# Mutating a minibinder against a bacterial Mur ligase C-terminal domain-containing protein

The target is a Mur ligase C-terminal domain-containing protein from bacteria.

Target sequence: MEISLIGRHNVNNALAVYATARELGIDQTALKDTLAAFSGVKRRQEVKGEVGGVTVIDDFAHHPTAIKETIAAVRAAYPGRRLWAIFEPRSNTSRRRVFAREFPQALSSADRVVVAGLYQPEKIPEKERLPAEEVVREINRISGDSRAALIEKTNEIPAYVTASAESGDVILVMSNGGFDGVQEKILSALKGS

Starting binder: GLREIIELAIETVEKVKNSGNMRDAAHDVVDYFVDKYGLTPDEEYILNEMVHIAIRIIEKERQ

A model of the two together, with the target as the first chain:
């Protein structure tokens, strides 16, 4: 029932998007494309580019269920490739402790993990903030290795990733905001290597 | 209900996106509506998904 609830949410959400898009006067072709995108969750993931055999993908996941599903979808689309998950806790919920136990389980299914610093942490009472260091430690405990790192400053993430990235890698970037353009910064850093 | 909040959020992003980053605008609007209506984590999940999907569709249609 829990799994089917998430699946039903996605179907109901697609219907709401279609209805809203039509009310905003959006073209019927866009409505058809929305149906196609929702059926495979294909259009939620956006390939930002590929440099040196490394593919960078953007997704707006912030909820552990969506993170787990997106990682699984990327693995299915890119079988046998090493997968990086880069996550920014930015949403109202993900900046808070609400999913402190669920995030490690979802993120540990990637091969390499970067957790960024919380977006605007000063807006969250200190006691309520997601304990990002503990999340990273728990990922590494679950996986039994050191696959996860906390990189608090977004501008340091491209260098961290590109120092270890290899041809064949897939880099999945997840935030419900722009993530300071880190997707494009990674691509630029790969080009400069 | 939640459907009406989703519709209003999408309209709000349309109004505020003029020269800015659409992903940041979407985040700001979602945050605002979560706070305004006291949305639960699951309701925020739905709102976030629908707002970001809608914006992606709108952007592709205008190209």
């Amino acid at each position: 029932m829990e799994i089917s609830l998430i699946g039903r949410h996605n179907v109901n959400n697609a219907l709401a998007v279609y209805a809203t898009a039509r009310e905003l006067g959006i073209d019927q072709t866009a409505l058809k494309d929305t149906l196609a995108a929702f059926s495979g969750v294909k259009r939620r993931q956006e390939v930002k580019g590929e440099v040196g055999g490394v593919t960078v993908i953007d997704d707006f996941a912030h909820h552990p269920t969506a993170i787990k599903e997106t990682i699984a979808a990327v693995r299915a689309a890119y079988p046998g490739r090493r997968l990086w998950a880069i996550f920014e806790p930015r949403s109202n919920t993900s900046r808070r402790r609400v999913f402190a136990r669920e995030f490690p389980q979802a993120l540990s299914s990637a091969d390499r993990v970067v957790v960024a610093g919380l977006y605007q942490p000063e807006k969250i009472p200190e006691k309520e903030r997601l304990p990002a260091e503990e999340v990273v430690r728990e990922i590494n405990r679950i996986s039994g290795d050191s696959r996860a790192a906390l990189i608090e400053k977004t501008n340091e993430i491209p260098a961290y990733v590109t120092a270890s990235a290899e041809s064949g890698d897939v880099i999945l970037v997840m935030s419900n905001g722009g993530f300071d353009g880190v997707q494009e910064k990674i691509l630029s850093a790969l080009k400069g290597s | 209900g939640l459907r009406e909040i989703i519709e209003l959020a999408i309209e709000t992003v349309e109004k505020v996106k003029n020269s800015g980053n659409m992903r940041d605008a979407a985040h700001d609007v979602v945050d605002y509506f979560v706070d305004k209506y006291g949305l639960t984590p699951d309701e925020e999940y739905i709102l976030n998904e629908m707002v970001h999907i809608a914006i992606r569709i709108i952007e592709k249609e205008r190209q």

All structures and effects described here are a structural model's predictions, plausible but untested by experiment.

## 1. Ile10→Thr and Asp24→Phe

Ile10, in the binder's first helix, has no lasting contact with the target. Asp24, in helix 2, forms a salt bridge with target Arg90 and a hydrogen bond to the backbone of target Gly178.

Predicted binding is far weaker than for the starting design, which remains the reference. The variant cannot be placed reliably on the target. Phenylalanine can make neither of aspartate's polar interactions, a likely cause, although Thr10 may contribute.

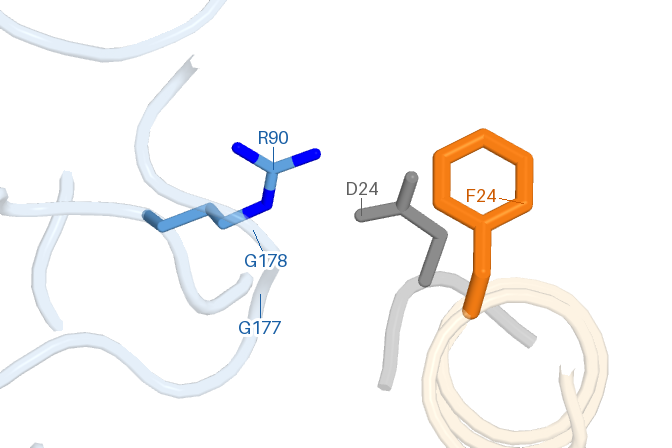
Asp24→Phe beside target Arg90, Gly177 and Gly178, with the old side chain gray, the new one orange and target residues blue. Each close-up shows one of several predicted models, with close polar atoms joined by dashes; the text goes by what most predictions agree on, which may be fewer bonds.

## 2. Asp35→Glu and His52→Asp

Asp35 in helix 2 hydrogen-bonds to target Asn92. His52 in helix 3 rests against target Phe60 and Asn176 and bonds to the latter's backbone.

This pair is far inferior by the score and is dropped. No dependable binding mode emerges. Replacing a ring with a carboxylate beside a phenylalanine is plausibly costly, since the charge must shed water, but the two mutations are not separated here.

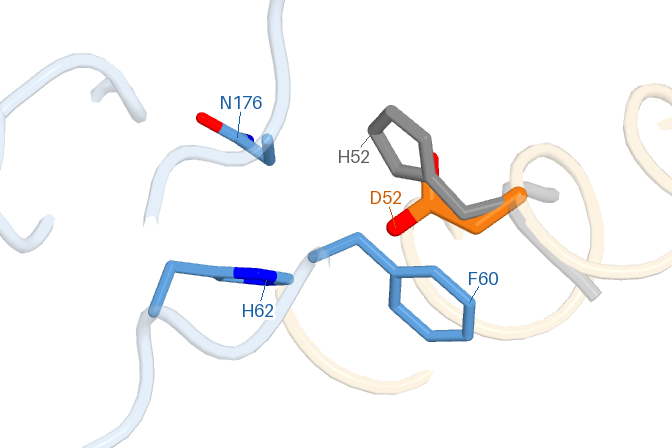
His52→Asp with target Phe60, His62 and Asn176.

## 3. Glu44→Asp and Ile53→Val

Both mutations shorten helix 3 side chains. Glu44 lies against target Asn92 and hydrogen-bonds to its backbone, as well as to the backbone and side chain of target Thr93. Ile53 contacts target Phe60.

Predicted binding is about the same, so the reference stays. In a shifted pose, Asp44 keeps the Thr93 bonds and Val53 meets target Thr34 and Phe38. Binder Asp35 gains a salt bridge to target Arg96, while binder His27 and Pro41 lose some contacts. The gains and losses may simply cancel.

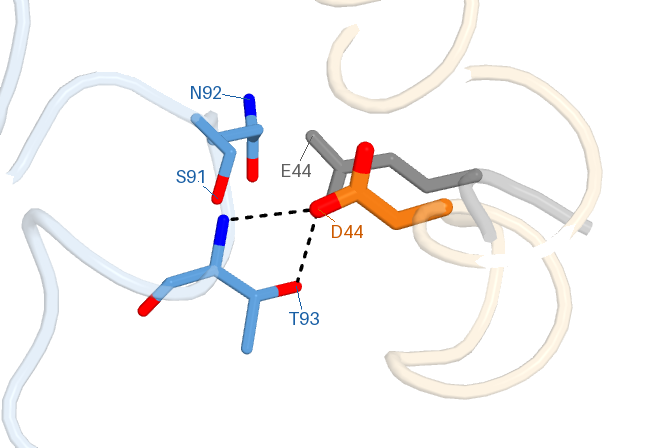
Glu44→Asp near target Asn92 and Thr93, with the old binder overlaid on the new pose.

## 4. His27→Leu and Ile53→Phe

His27 in helix 2 hydrogen-bonds to the backbone and side chain of target Arg90, and nestles against that residue and target Tyr119 and Asn176. Ile53 leans on target Phe60.

The combination is predicted to impair binding severely and is not kept. The model finds no convincing arrangement for the complex. Leucine's side chain cannot hydrogen-bond, which may suit this polar patch poorly, though the added bulk at position 53 could also matter.

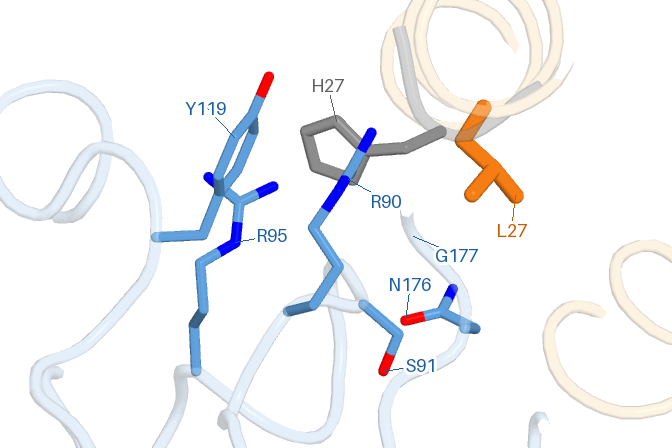
His27→Leu among target Arg90, Tyr119 and Asn176.

## 5. Arg3→Tyr and Ile58→Gln

Arg3 in helix 1 only grazes target Leu15, Ala16 and Ala19, and Ile58 in helix 3 just reaches target Ile26.

By the score, the variant is level with the reference, which is retained. The pose moves, but neither new residue engages the target consistently. Such marginal contacts probably offer little to lose.

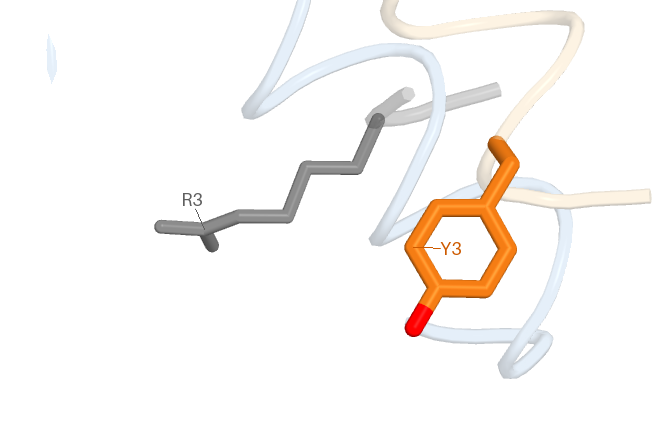
Arg3→Tyr with the old binder overlaid on the new pose and no target residue near enough to draw.

## 6. His52→Tyr and Glu61→Met

His52 sits against target Phe60 and Asn176, with a hydrogen bond to the Asn176 backbone. Glu61, near the end of helix 3, has no regular partner on the target.

Predicted binding is stronger, and this variant becomes the reference. Tyr52 lies against target Arg44 and Phe60 and bonds to the Arg44 backbone, while Met61 meets target Ile26. The pose shifts, bringing binder Ile10, Val13 and Glu14 onto target Glu23, Thr20 and Leu24, respectively. Binder His27 and Asn48 give up some hydrogen bonds. Broader packing likely outweighs those losses, but neither mutation can be credited alone.

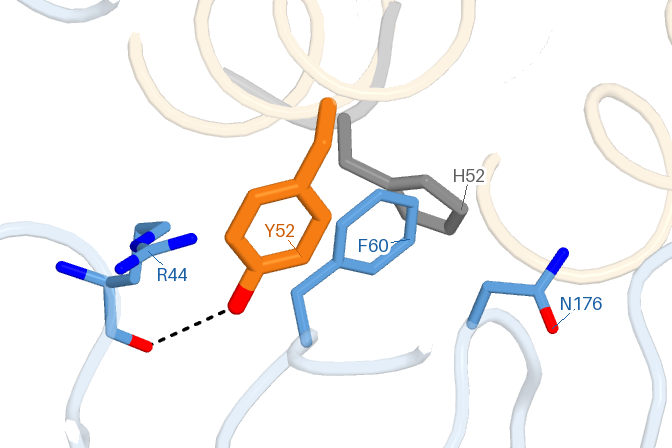
His52→Tyr with target Arg44, Phe60 and Asn176.

## 7. Arg23→His and Asp31→Tyr

Both positions carry charges in helix 2. Arg23 pairs with target Asp58 and hydrogen-bonds to the backbone of target Ser175 and Gly177. Asp31 pairs with target Arg95 and bonds to target Asn92.

The variant is far inferior by the score and is discarded. Its position on the target is uncertain. Histidine is shorter than arginine and mostly neutral, and tyrosine is uncharged, so both salt bridges are probably lost. Which matters more is unresolved.

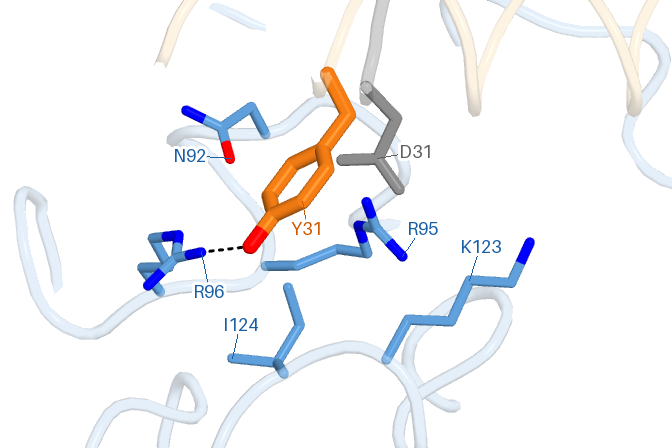
Asp31→Tyr near target Asn92, Arg95 and Arg96.

## 8. His27→Ser

In the current reference, His27 bonds to the backbone of target Arg90 and presses against target Arg90 and Tyr119.

This single mutation is predicted to improve binding and is carried forward. Ser27 still touches Arg90 and now hydrogen-bonds to its side chain, while binder Arg56 loses a bond to the backbone of target Arg44. A small hydroxyl group may fit beside Arg90 more easily than a ring, while offering the polarity that leucine lacks in variant 4.

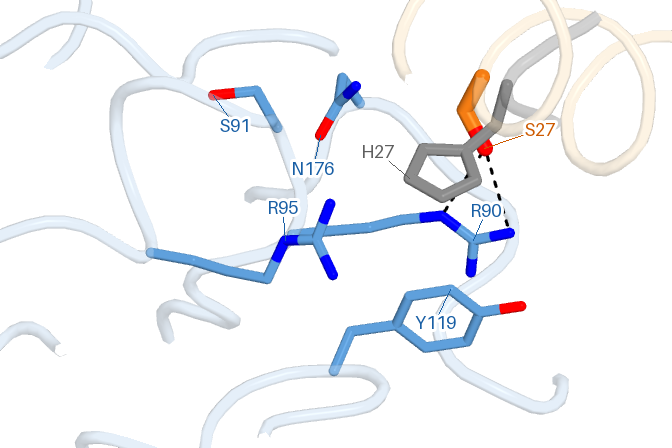
His27→Ser beside target Arg90, Tyr119 and Asn176.

## 9. Ile46→Leu and Arg56→Glu

In helix 3, Ile46 makes no persistent target contact, whereas Arg56 lies along target Arg43 and bonds to its backbone.

The result is weaker predicted binding, so neither mutation is kept. Leu46 brushes target Asn13. Glu56 contacts target Arg44 but also comes close to target Glu46. Repulsion between the two carboxylates is a reasonable explanation, and new contacts elsewhere, including binder Tyr52 with target Asn176, apparently do not compensate.

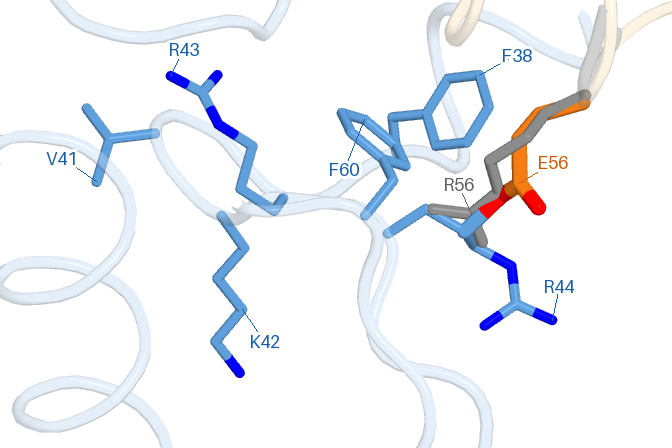
Arg56→Glu with target Phe38, Arg43, Arg44 and Phe60.

## 10. Asp35→Glu

Asp35 now has both a hydrogen bond to target Asn92 and a salt bridge with target Arg96. The mutation keeps the charge and adds one methylene.

It is inferior by the score, and aspartate stays. Glu35 holds the Asn92 bond but not the salt bridge, and binder Arg56 loses its bond to the backbone of target Arg43. The longer side chain may place its carboxylate less comfortably: matching charge does not ensure matching geometry.

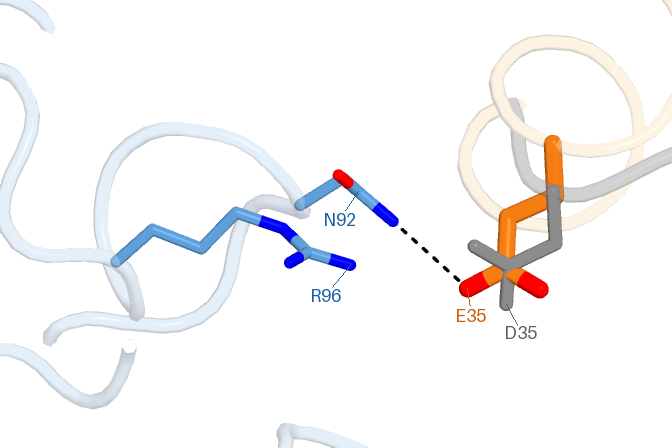
Asp35→Glu with target Asn92 and Arg96.

## 11. Ile57→Ala

Ile57, late in helix 3, fits against target Val17, Thr34 and Phe38.

Predicted binding is essentially unchanged, and the reference stands. Ala57 keeps only a glancing contact with Thr34, and binder Arg56 again loses its bond to target Arg43. The packing at position 57 seems to contribute less than its appearance suggests.

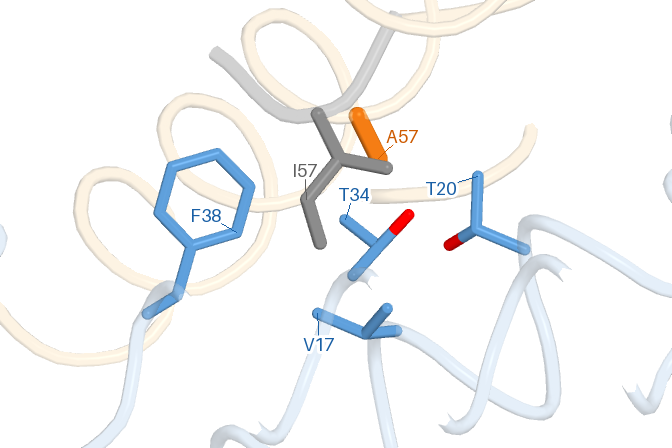
Ile57→Ala near target Val17, Thr34 and Phe38.

## 12. Ile55→Asn

Ile55 lies in helix 3 and has no sustained contact with the target.

The mutation is predicted to impair binding greatly and is rejected. Asn55 does not engage the target either, but the pose shifts. Binder Met50 moves from target Ala16 to Val17, binder Ile57 leaves Val17, and binder Arg56 loses its backbone partner. These changes hardly explain so large a drop. Isoleucine may support the binder's own fold, which a polar residue with low helix propensity could disturb.

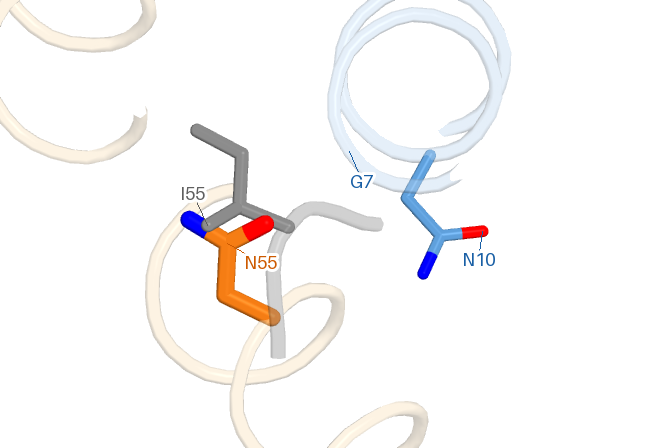
Ile55→Asn near target Gly7 and Asn10, with the old binder overlaid on the new pose.

## 13. Glu44→Lys and Ile58→Met

Glu44 hydrogen-bonds to the backbone of target Asn92 and Thr93 and to the Thr93 hydroxyl. Ile58 skims target Leu24.

Predicted binding is much weaker, leaving the reference in place. No trustworthy pose is found. The charge reversal is the likelier cause, because lysine cannot replace a carboxylate as a hydrogen-bond acceptor, although Met58 is not tested separately.

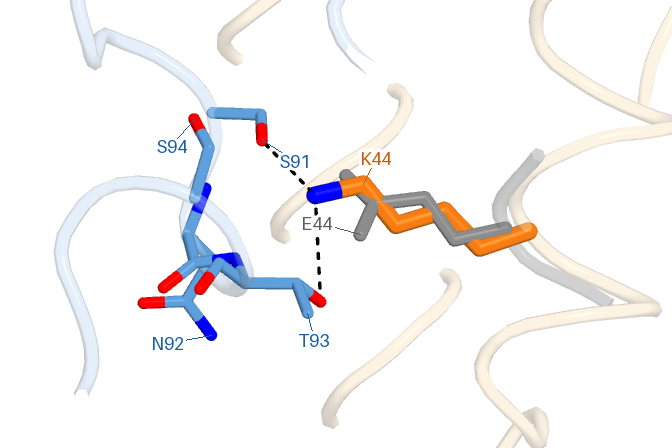
Glu44→Lys beside target Ser91, Asn92, Thr93 and Ser94.

## 14. Glu44→Asp and Met50→Val

Glu44 grips target Asn92 and Thr93 as before. Met50, midway along helix 3, rests on target Asn12 and Ala16.

This variant is superior by the score and becomes the reference. Asp44 retains the Thr93 bonds, and Val50 sits on target Ala16 and Val17. Binder Leu2 and Ile6 gain contacts with target Ala16 and Ala19, and binder Asp24 adds a backbone hydrogen bond with target Arg90, while binder Asn48, Arg56 and Ile57 shed some interactions.

Compact valine may let helix 1 settle closer to the target. The neutral result of variant 3, which also contains Asp44, fits that reading without proving it.

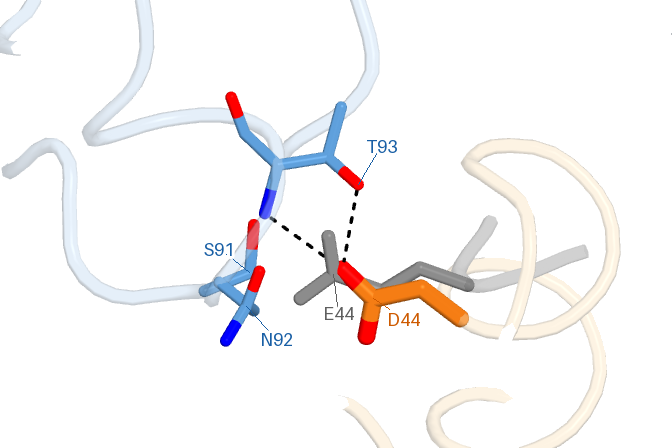
Glu44→Asp with target Ser91, Asn92 and Thr93.

## 15. Asp35→Glu and Ile53→Ala

Asp35 engages target Asn92 and Arg96, and Ile53 now lies against target Val17 and Phe38.

Together the mutations make predicted binding far weaker, and both are dropped. Glu35 keeps both polar interactions this time, but Ala53 loses steady contact with the target. Binder Leu2 and Ser27 also come away from target Ala16 and Asn176. Lost hydrophobic packing is a likely cause, though Glu35, unfavorable alone in variant 10, may contribute even with its salt bridge intact.

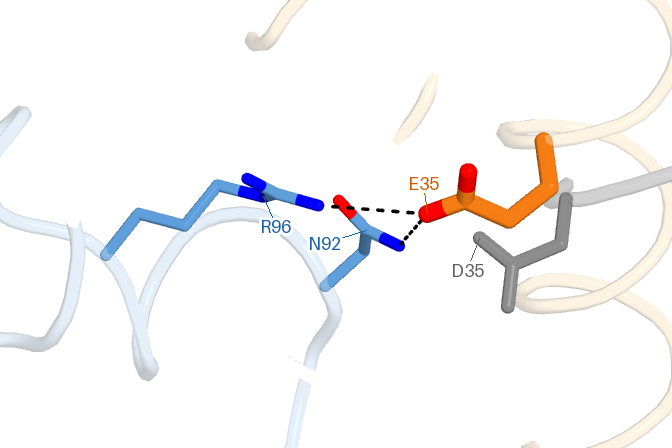
Asp35→Glu beside target Asn92 and Arg96.

## 16. Val50→Phe and Arg56→Tyr

Val50 contacts target Ala16 and Val17, while Arg56 has only faint contact with target Arg44 and Glu46.

By the score, the variant is far inferior, and the reference holds. Phe50 adds target Asn13 to its contacts, and Tyr56 meets target Phe38 and Arg43, hydrogen-bonding to the latter. However, binder Leu2 and Ile6 lose target Ala16 and Ala19. A large ring at position 50 may wedge helix 1 away, reversing the gain seen in variant 14, though Tyr56 could share the blame.

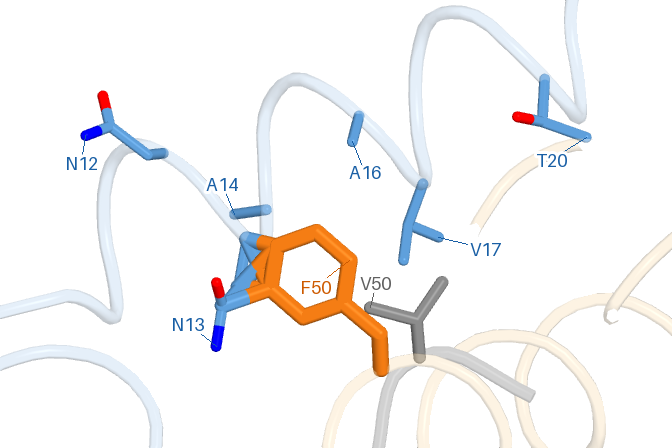
Val50→Phe against target Asn13, Ala16 and Val17.

## 17. Ile53→Phe

Ile53 occupies the hydrophobic patch formed by target Val17 and Phe38.

The mutation has no clear effect on predicted binding, so isoleucine is retained. Phe53 keeps both contacts and also reaches target Arg44 and Phe60. The site appears to accept extra bulk without rewarding it. This points toward Leu27 as the problem in variant 4, although that variant has a different background.

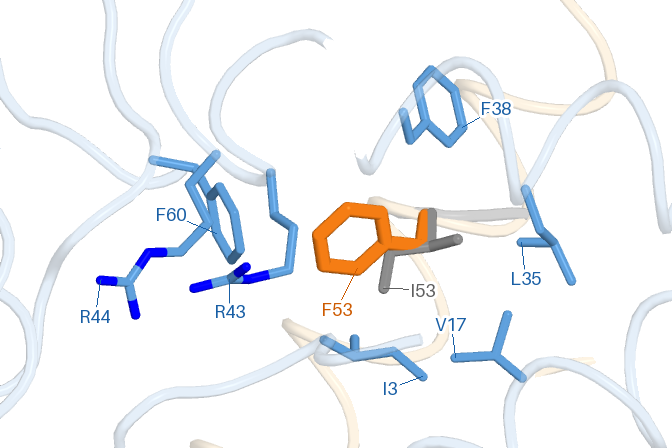
Ile53→Phe among target Val17, Phe38, Arg44 and Phe60.

## 18. Asp28→Glu and Ala54→Val

Asp28 in helix 2 forms a salt bridge with target Arg90 and a hydrogen bond with target Tyr119. Ala54 in helix 3 lightly touches target Thr20.

The variant is comparable by the score and is not adopted. Glu28 preserves both interactions and adds packing against Tyr119, while Val54 meets target Val17 and Thr20. Other contacts appear too, but binder Asp24 and Ser27 lose part of their hold on target Arg90, which may offset the gains.

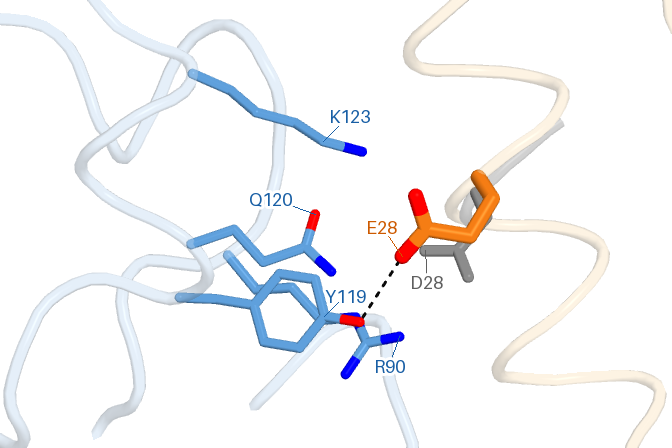
Asp28→Glu with target Arg90 and Tyr119.

## The final design and what the target wants

The best design is variant 14, whose predicted binding is far stronger than that of the start. It carries His27→Ser, Glu44→Asp, Met50→Val, His52→Tyr and Glu61→Met.

Final binder: GLREIIELAIETVEKVKNSGNMRDAASDVVDYFVDKYGLTPDEDYILNEVVYIAIRIIEKMRQ

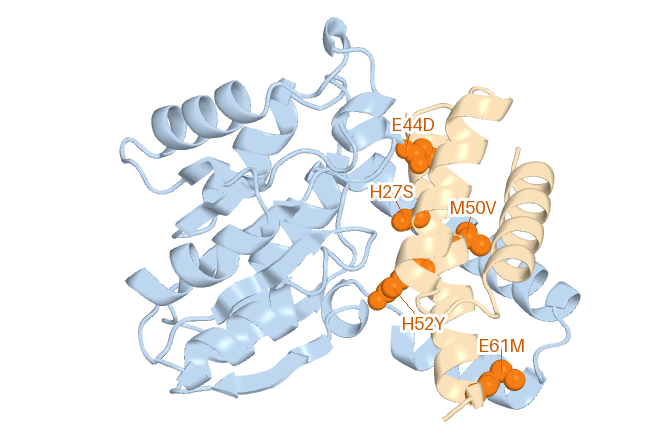
The final complex, with the target pale blue, the binder pale orange and side chains that differ from the start as orange spheres.

The predictions favor a polar face on helix 2 that complements the target's charges. Binder Arg23 pairs with target Asp58, binder Asp24 and Asp28 with target Arg90, binder Asp31 with target Arg95, and binder Asp35 with target Arg96. Single mutations support serine over histidine at position 27 and aspartate over glutamate at 35.

On helix 3, the favored designs offer an acid at 44 to target Thr93 and keep Glu49, never varied, paired with target Arg44. Further along, packing dominates: a compact residue at 50 for target Ala16 and Val17, tyrosine at 52 for target Phe60, a sizable hydrophobe at 53 for target Val17 and Phe38, and methionine at 61 for target Ile26. Helix 1 adds contacts from target Asn12 to Leu24. The preferences at 44, 50, 52 and 61 rest on paired mutations, and positions 3, 57 and 58 appear tolerant.

The predictions argue against removing the helix 2 charges or replacing Ile55 with asparagine, despite its lack of target contacts. With the same caution about pairs, they also disfavor leucine at 27, lysine at 44, a bulky ring at 50, alanine at 53 and an acid at 52 or 56.